# Designing a minibinder against a DUF2239 domain-containing protein

The binder covers a mostly helical surface of its target, a DUF2239 domain-containing protein, where aromatic side chains lie among arginines, glutamates and glutamines. All structures and binding effects described here are computed predictions, not laboratory measurements.

Target sequence: MSDPSAKSCTAFAGQRLLLAGPLAKVALAVRRSTGVNETVLVFDDATGRIVDLDLRGSDAEILARIAQPPAIYAGRYRSRSEVPSDTTGTDEGQNQKPRGRPKLGVVAREVTLLPRQWEWLADQPGGASAALRRLVDDARKVANSHQQRRAAQEAAYQFMQAIAGDLPGYEEATRTLFADDRSSFENRIAAWPEDIRTYALRLAFGAGDNQGA

Starting binder: NNRFFNKMYQLIFHYYDKFEEELEESEADDDEAEEIREEILNEAAEEIRERFEKKGISEEDLEYFLKLLIEFLQ

A model of the two together, with the target as the first chain:
């Protein structure tokens, strides 16, 4: 769901993790923790990018601004960020309906393969149709895995570039990050402040039970 | 060199985003997707090489970033 108020975020005061949670909670907590000259940065847990917050006014005004769809100027996004649907909570999908008679799970389409490819598929457990579905599902899992790895690497990089650029070994750590070499990456950042190190590892490689549902 | 290398990473991300956007806008089939990939790869690689020539930075570092670009666009 694209509820901006529920976006998972982590706030840093200087090099120290302040709190993590839904953007709405983080924003209010950040406003309440003012009073020192520490810079507070809020990171989107999915992208590692800084979330630009306007904390002026009442709690209600802050929450209202957060609930608005993001504008095109939020970084390098395109103009496809206009979202009037956010105000209607209701999906039009329920009445747009599947046209005609909904089919039970599969859709037939014609495909052309080489004769030997058809022979091989027919010999597979479950026959050609089942084999093709397995192959498509396997290919999607591989593609999703690569996309997830790239997204995690970029997220960790965006966080590190924003907060760790002056830390020792930054350049070498970045190279090990993109080499997908967890062991070397951990070694390169071992001297970093603990909260930065822990969050970078979580973004890049995912820490175990952070994934609680 | 950190600022320059940070710029190279951002350039790779920029071209990856451009590749994804062109695929989405064109609704490309597999052959068209490969043509878009090759065009983006060539454009990105040329810009990376050009920036490295201006800086006089090592061939080893250039090779690193070109390999990374290729991996991202796969």
């Amino acid at each position: 769901m694209s509820d901006p108020s529920a976006k998972s975020c982590t706030a840093f005061a200087g090099q120290r993790l302040l709190l993590a949670g839904p953007l709405a909670k983080v924003a209010l907590a950040v406003r309440r923790s003012t009073g020192v000259n520490e810079t507070v940065l809020v990171f989107d847990d999915a992208t590692g990018r800084i979330v630009d917050l306007d904390l002026r006014g009442s709690d209600a005004e802050i929450l209202a601004r957060i609930a608005q769809p993001p504008a095109i100027y939020a970084g390098r996004y395109r103009s496809r960020s206009e979202v009037p649907s956010d105000t209607t909570g209701t999906d039009e999908g329920q009445n747009q309906k599947p046209r005609g008679r909904p089919k039970l799970g599969v859709v037939a389409r014609e495909v052309t393969l080489l004769p030997r490819q058809w022979e091989w598929l027919a010999d597979q457990p479950g026959g050609a149709s089942a084999a093709l579905r397995r192959l498509v599902d396997d290919a999607r899992k591989v593609a999703n895995s690569h996309q997830q790895r790239r997204a995690a690497q970029e997220a960790a990089y965006q966080f590190m570039q924003a907060i760790a650029g002056d830390l020792p070994g930054y350049e070498e750590a970045t190279r090990t990050l993109f080499a997908d070499d967890r062991s070397s990456f951990e070694n390169r950042i071992a001297a970093w402040p603990e909260d930065i190190r822990t969050y970078a590892l979580r973004l890049a490689f995912g820490a175990g039970d952070n994934q609680g549902a | 060199n950190n600022r320059f290398f940070n710029k190279m990473y951002q350039l790779i991300f920029h071209y990856y985003d451009k590749f994804e956007e062109e695929l989405e806008e064109s609704e490309a089939d597999d052959d068209e997707a490969e043509e878009i990939r090759e065009e983006i790869l060539n454009e990105a690689a040329e810009e990376i090489r050009e920036r490295f020539e201006k800086k006089g930075i090592s061939e080893e570092d250039l090779e690193y970033f070109l390999k990374l670009l290729i991996e991202f666009l796969q």

The 74-residue binder meets this surface with two helices. Helix 1 runs across the target's Tyr170, Glu171, Tyr157, Thr174, Phe178 and Glu154, while helix 3 meets Arg175, Phe178 and Arg150. Below, residues numbered up to 74 are the binder's, and higher numbers are the target's. Each design is made from and compared with the current lead, the best design so far.

## The area around Arg175 and Glu171

Q: Tyr64, in binder helix 3, rests against the target's Arg175. What does Y64K do?

A: It is predicted to diminish binding sharply, and the starting design stays the current lead. No reliable pose emerges. A likely reason is that lysine removes a flat packing surface and brings a positive charge near the arginine.

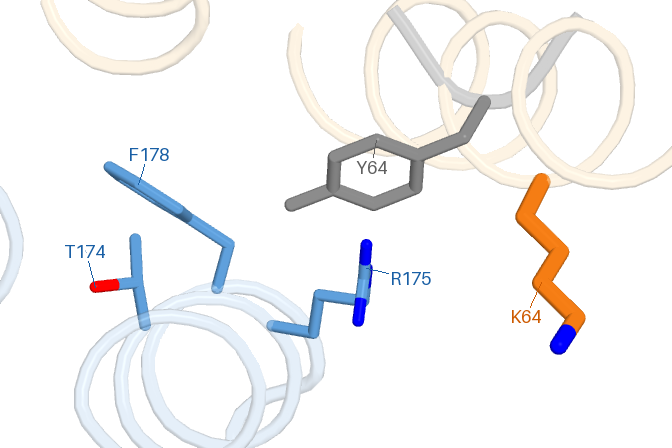
Y64K beside target Thr174, Arg175 and Phe178, with the old side chain in gray, the new one in orange and target residues in blue. Here and below, any dashes link polar atoms that lie close in one sampled model; a bond that most other predictions lack is treated as absent in the text.

Q: Phe5, in helix 1, lies against the target's Glu171. How does F5W fare?

A: This substitution is predicted to boost binding and is carried forward. Trp5 keeps the packing and adds a hydrogen bond to Glu171. Its ring NH, a donor that phenylalanine lacks, may explain the gain, although binder Asn6 loses its Tyr170 contacts and its backbone hydrogen bond to Tyr157.

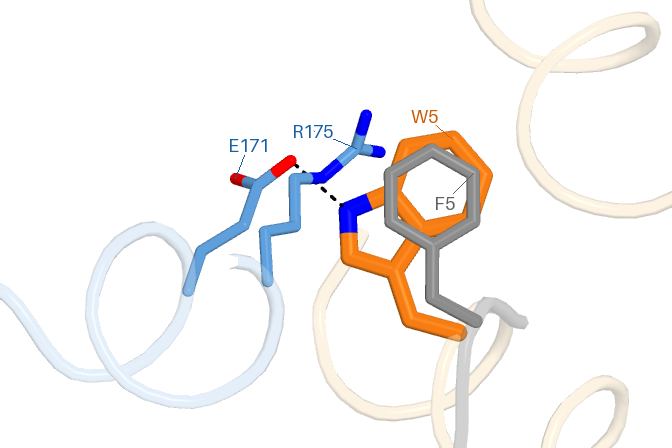
F5W with target Glu171 and Arg175.

## Along helix 1

Q: In helix 1, Asn2 touches the target's Tyr170 and Tyr16 leans on Arg150. What follows from N2S/Y16R?

A: The pair is predicted to boost binding, and this design becomes the current lead. Ser2 still touches Tyr170 and hydrogen-bonds to the backbone of Gly165, in a target loop. Arg16 forms a salt bridge with Glu154. Either could be responsible. Meanwhile, Trp5 moves its hydrogen bond from Glu171 to Thr174 and reaches Arg175, Asn6 regains its bond to Tyr170, and Gln10 loses one to Gln158.

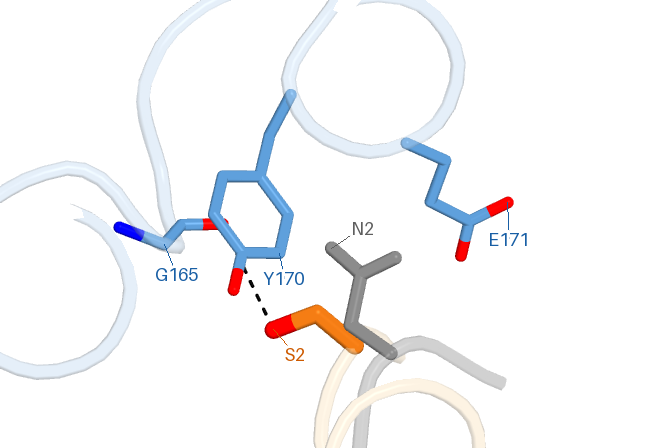
N2S near target Gly165, Tyr170 and Glu171.

Q: Trp5 now contacts Glu171, Thr174 and Arg175, and its neighbor Asn6 hydrogen-bonds to Tyr157 and Tyr170. What about W5D/N6W?

A: Predicted binding is greatly diminished, so the current lead stands. The binder cannot be placed with confidence. Aspartate may be repelled by Glu171, and tryptophan may fit poorly between the tyrosines.

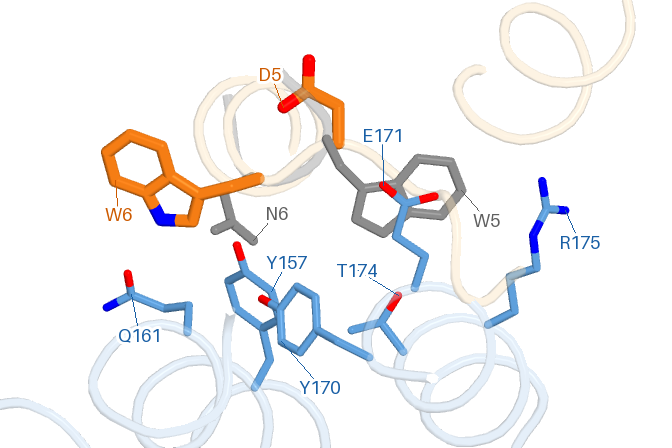
W5D/N6W laid onto the earlier design's pose, near target Tyr157, Tyr170, Glu171 and Arg175.

Q: Asn6 links the target's tyrosines, while Phe13, two turns along, nestles against Glu154, Tyr157 and Phe178. How does N6M/F13N compare?

A: It is predicted to diminish binding severely and is dropped. There is no dependable pose to inspect, but methionine cannot reproduce the hydrogen bonds of Asn6, and asparagine offers much less nonpolar surface than Phe13. Both losses may count.

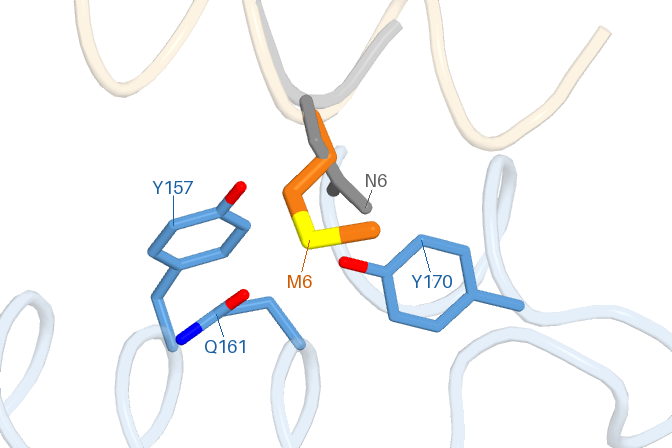
N6M overlaid on the earlier design's pose, with target Tyr157, Gln161 and Tyr170.

## Where helices 1 and 3 flank Phe178

Q: Phe13 sits against Glu154, Tyr157 and Phe178, and Tyr64 against Arg175. What is the effect of F13R/Y64V?

A: Modelled binding is much diminished, and neither substitution is kept. The pose is uncertain. Arginine would put a charge against aromatic rings, and the short valine may fail to reach Arg175.

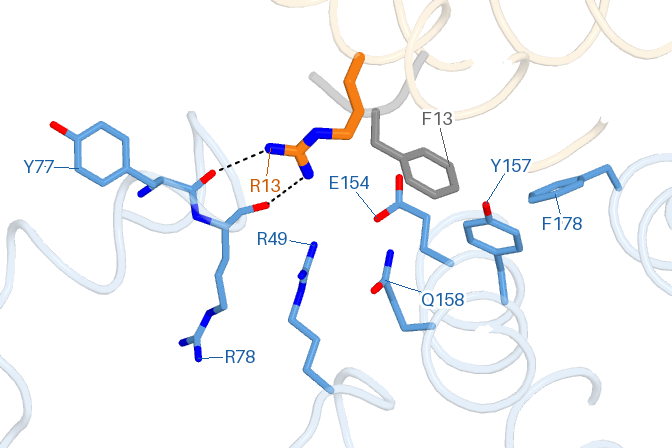
F13R among target residues including Glu154, Tyr157 and Phe178.

Q: Tyr9, in helix 1, contacts Tyr157 and Phe178 and hydrogen-bonds to Thr174. Phe72 meets Phe178 from helix 3. What happens with Y9Q/F72M?

A: Together they are predicted to diminish binding greatly, leaving the current lead in place. No trustworthy arrangement is found. Trading rigid rings for flexible chains plausibly loosens the aromatic cluster around Phe178.

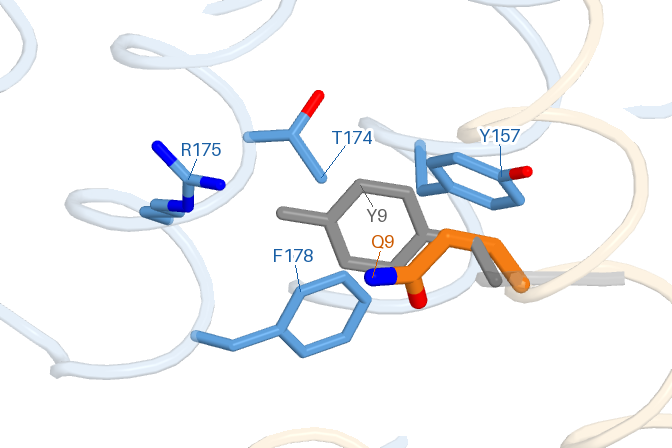
Y9Q with target Tyr157, Thr174, Arg175 and Phe178.

Q: Phe13 covers Glu154, Tyr157 and Phe178, whereas Glu71, in helix 3, only grazes Arg150. How does F13G/E71W turn out?

A: Predicted binding diminishes steeply, and the design is set aside. Trp71 spreads over His146, Arg149, Arg150 and Gln153, with hydrogen bonds to the last two, and binder Gln74 also reaches His146. Gly13 makes no lasting contact. The missing ring, along with glycine's tendency to destabilize helices, probably outweighs anything gained at the edge.

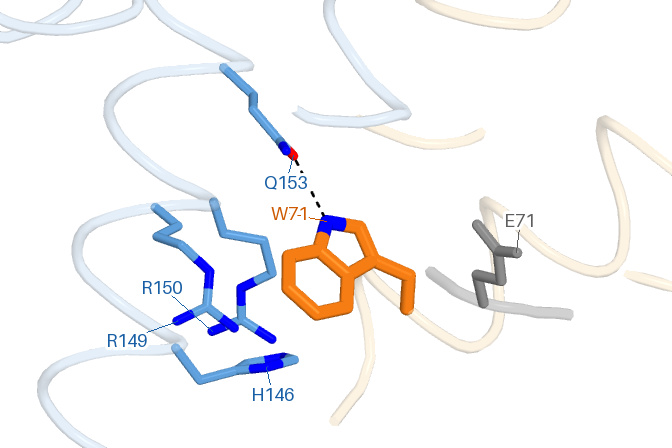
E71W beside target His146, Arg149, Arg150 and Gln153.

## Either side of Tyr157

Q: Asn6 bonds to Tyr157 and Tyr170, and Phe13 touches Glu154, Tyr157 and Phe178. What does N6D/F13L bring?

A: This design is predicted to diminish binding markedly and is not retained. Asp6 preserves the bonds to both tyrosines, but Leu13 touches only Glu154. Trp5 loses its Thr174 bond and Arg175 contact, while Tyr64 gains a bond to the Arg175 backbone. Lost aromatic packing is a plausible cause, though the new charge at position 6 may contribute.

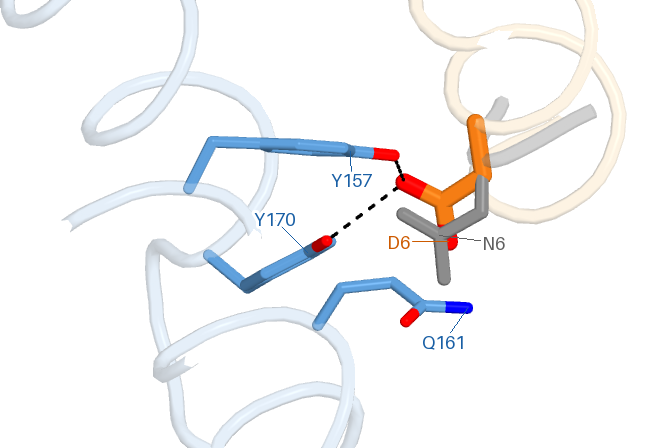
N6D with target Tyr157, Gln161 and Tyr170.

Q: Phe13 lies across Glu154, Tyr157 and Phe178, and Arg16 pairs with Glu154. What is expected of F13H/R16E?

A: Binding is predicted to diminish heavily, so the current lead is unchanged. His13 hydrogen-bonds to Glu154 and still touches Tyr157, but not Phe178. Glu16 forms a salt bridge with Arg150 instead. These polar contacts apparently cannot replace the Phe178 packing, the original salt bridge, or both.

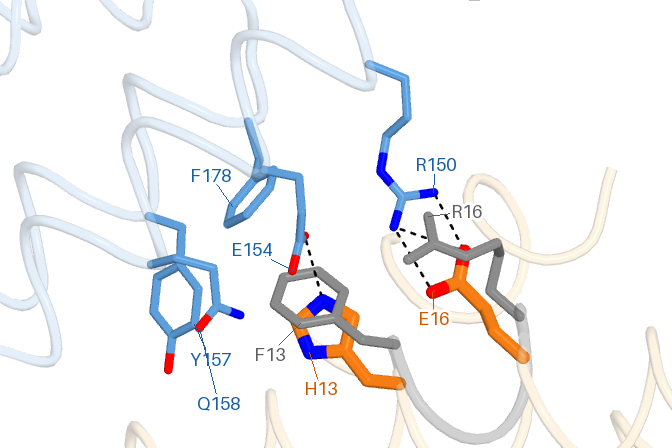
F13H/R16E near target Arg150, Glu154, Tyr157 and Phe178.

Q: Asn6 rests on Tyr170 and hydrogen-bonds to both it and Tyr157. What does N6I do by itself?

A: It is predicted to diminish binding by a wide margin, and Asn6 stays. Ile6 still touches Tyr170 but bonds to neither tyrosine. Trp5 loses its bond to Thr174, although the Ser2 backbone gains one to Glu171. This suggests that position 6 needs a compact polar group to engage the tyrosines.

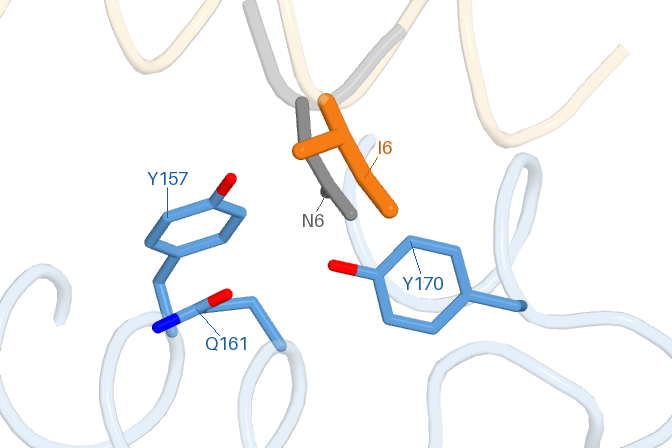
N6I next to target Tyr157, Gln161 and Tyr170.

## The binder's N-terminal end

Q: Ser2 contacts Gly165 and Tyr170, and Trp5 contacts Glu171, Thr174 and Arg175. What if S2N/W5F restores the starting residues?

A: Predicted binding is essentially unchanged, and the current lead keeps Ser2 and Trp5. Asn2 touches Tyr170 and Phe5 touches Glu171, without hydrogen bonds, and Tyr9 loses its bond to Thr174. New contacts from Asn6 to Tyr157 and Gln161, and from Gln10 to Gln158, may compensate. This design differs from the start only by Y16R, which suggests that Arg16 supplies much of the gain so far.

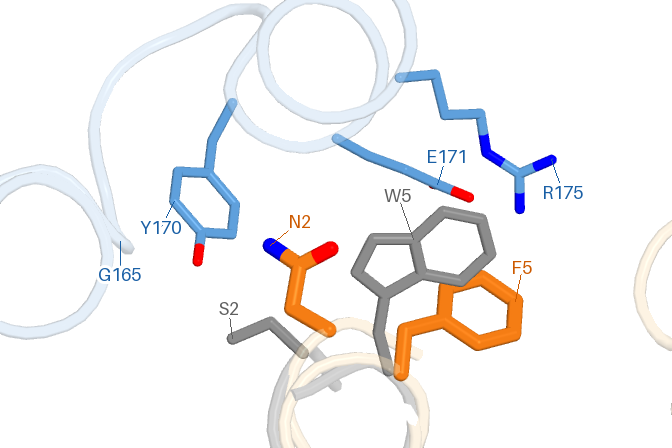
S2N/W5F with the old binder laid onto the new pose, near target Gly165, Tyr170, Glu171 and Arg175.

Q: Trp5 and Tyr9 both hydrogen-bond to Thr174, and between them cover Glu171, Arg175, Tyr157 and Phe178. How does W5K/Y9S fare?

A: The combination is predicted to diminish binding drastically and is discarded. Its placement is too uncertain to assign contacts. Removing rings from successive turns probably strips helix 1 of much of its packing surface.

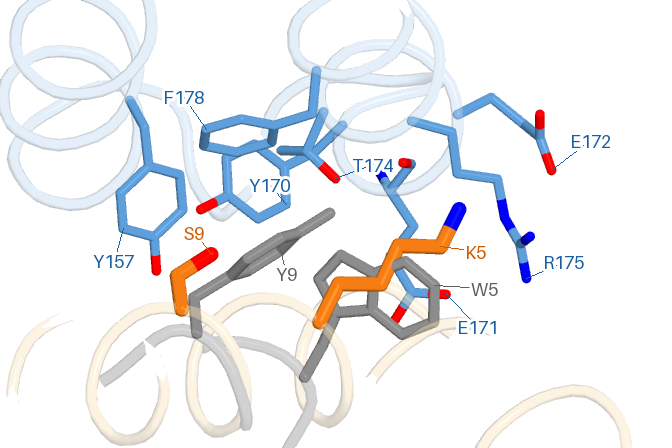
W5K/Y9S laid onto the earlier design's pose, with target Tyr157, Glu171, Thr174, Arg175 and Phe178.

Q: Trp5 lies against Glu171 and Arg175, and Asn6 bridges Tyr157 and Tyr170. What results from W5D/N6Y?

A: Computed binding is strongly diminished, and neither substitution goes forward. Asp5 makes a salt bridge with Arg175, Tyr6 rests on Gln161, and Ser2 loses touch with Tyr170. An added charge pair seems a poor exchange for the lost packing and hydrogen bonds.

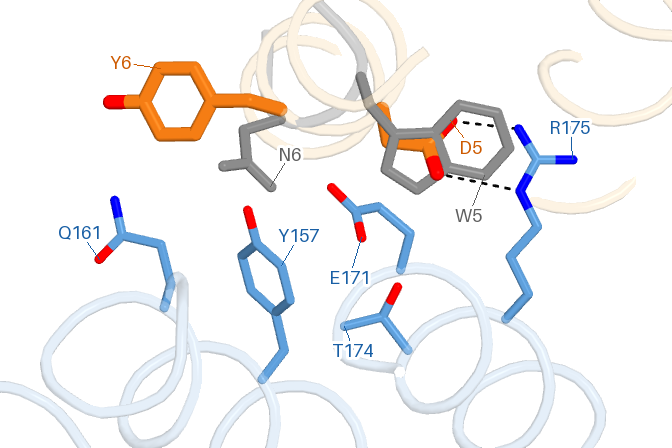
W5D/N6Y with the old binder laid onto the new pose, beside target Tyr157, Gln161, Glu171 and Arg175.

Q: Trp5 bonds to Thr174 while its ring meets Glu171 and Arg175. What does W5Q alone change?

A: It is predicted to diminish binding, so Trp5 remains. Gln5 still touches Glu171 and hydrogen-bonds to its backbone, as well as to Thr174 and Arg175. The backbones of Ser2 and Glu71 gain bonds, while Tyr9 loses its bond to Thr174. Ring packing appears to be worth more here than extra hydrogen bonds.

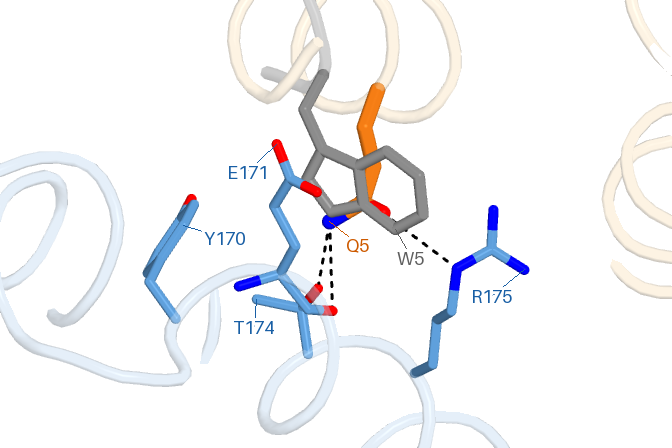
W5Q among target Tyr170, Glu171, Thr174 and Arg175.

## The edges near Tyr157 and Arg150

Q: Gln10, in helix 1, has no consistent target contact, and Glu71 just brushes Arg150. What does Q10E/E71Y do?

A: These substitutions are predicted to boost binding, and both join the current lead. Tyr71 lies against Arg150 and Gln153 and hydrogen-bonds to the latter. Glu10 only skims Tyr157, while Asn6 gains packing and a backbone hydrogen bond with that tyrosine. The new ring offers a plausible explanation, but its effect cannot be separated from that of Glu10.

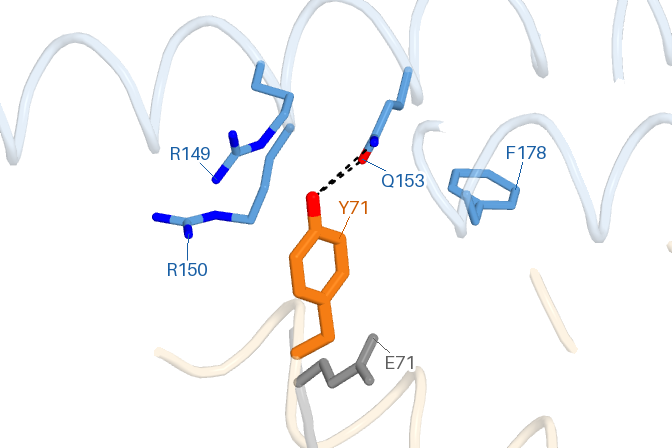
E71Y beside target Arg149, Arg150, Gln153 and Phe178.

## The whole interface

The best design overall carries N2S/F5W/Q10E/Y16R/E71Y. Together these are predicted to boost binding greatly over the start, and the interface is modelled with confidence.

Final binder: NSRFWNKMYELIFHYRDKFEEELEESEADDDEAEEIREEILNEAAEEIRERFEKKGISEEDLEYFLKLLIYFLQ

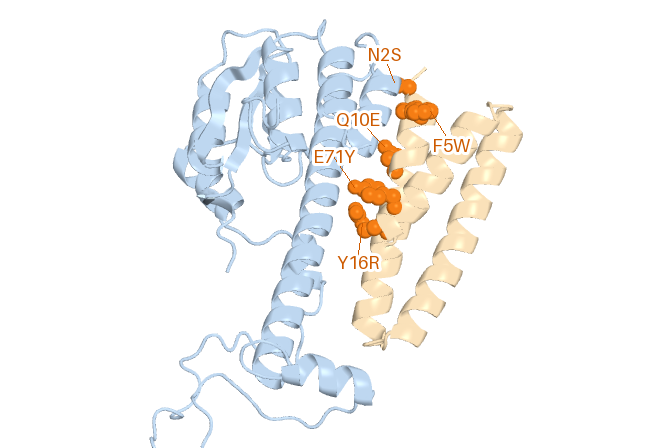
The final complex, with the target in pale blue, the binder in pale orange and side chains that differ from the start as orange spheres.

The predictions favor a largely aromatic core, with binder Tyr9, Phe13, Leu68 and Phe72 around the target's Phe178, and Tyr64 against Arg175 beside the Asp61 salt bridge. They also favor a small polar side chain, asparagine, at position 6 to link Tyr157 and Tyr170.

Around that core, they favor an aromatic ring at position 5 and an arginine at 16 facing Glu154. Tyrosine at 71, against Arg150 and Gln153, is favored in company with Glu10. Ser2 with Trp5 does about as well as Asn2 with Phe5.

The predictions argue against lysine at 64, a purely nonpolar side chain at 6, and giving up core rings for contacts elsewhere. Every design that replaces Tyr9 or Phe13 is predicted to bind far less well, though each also carries a second substitution.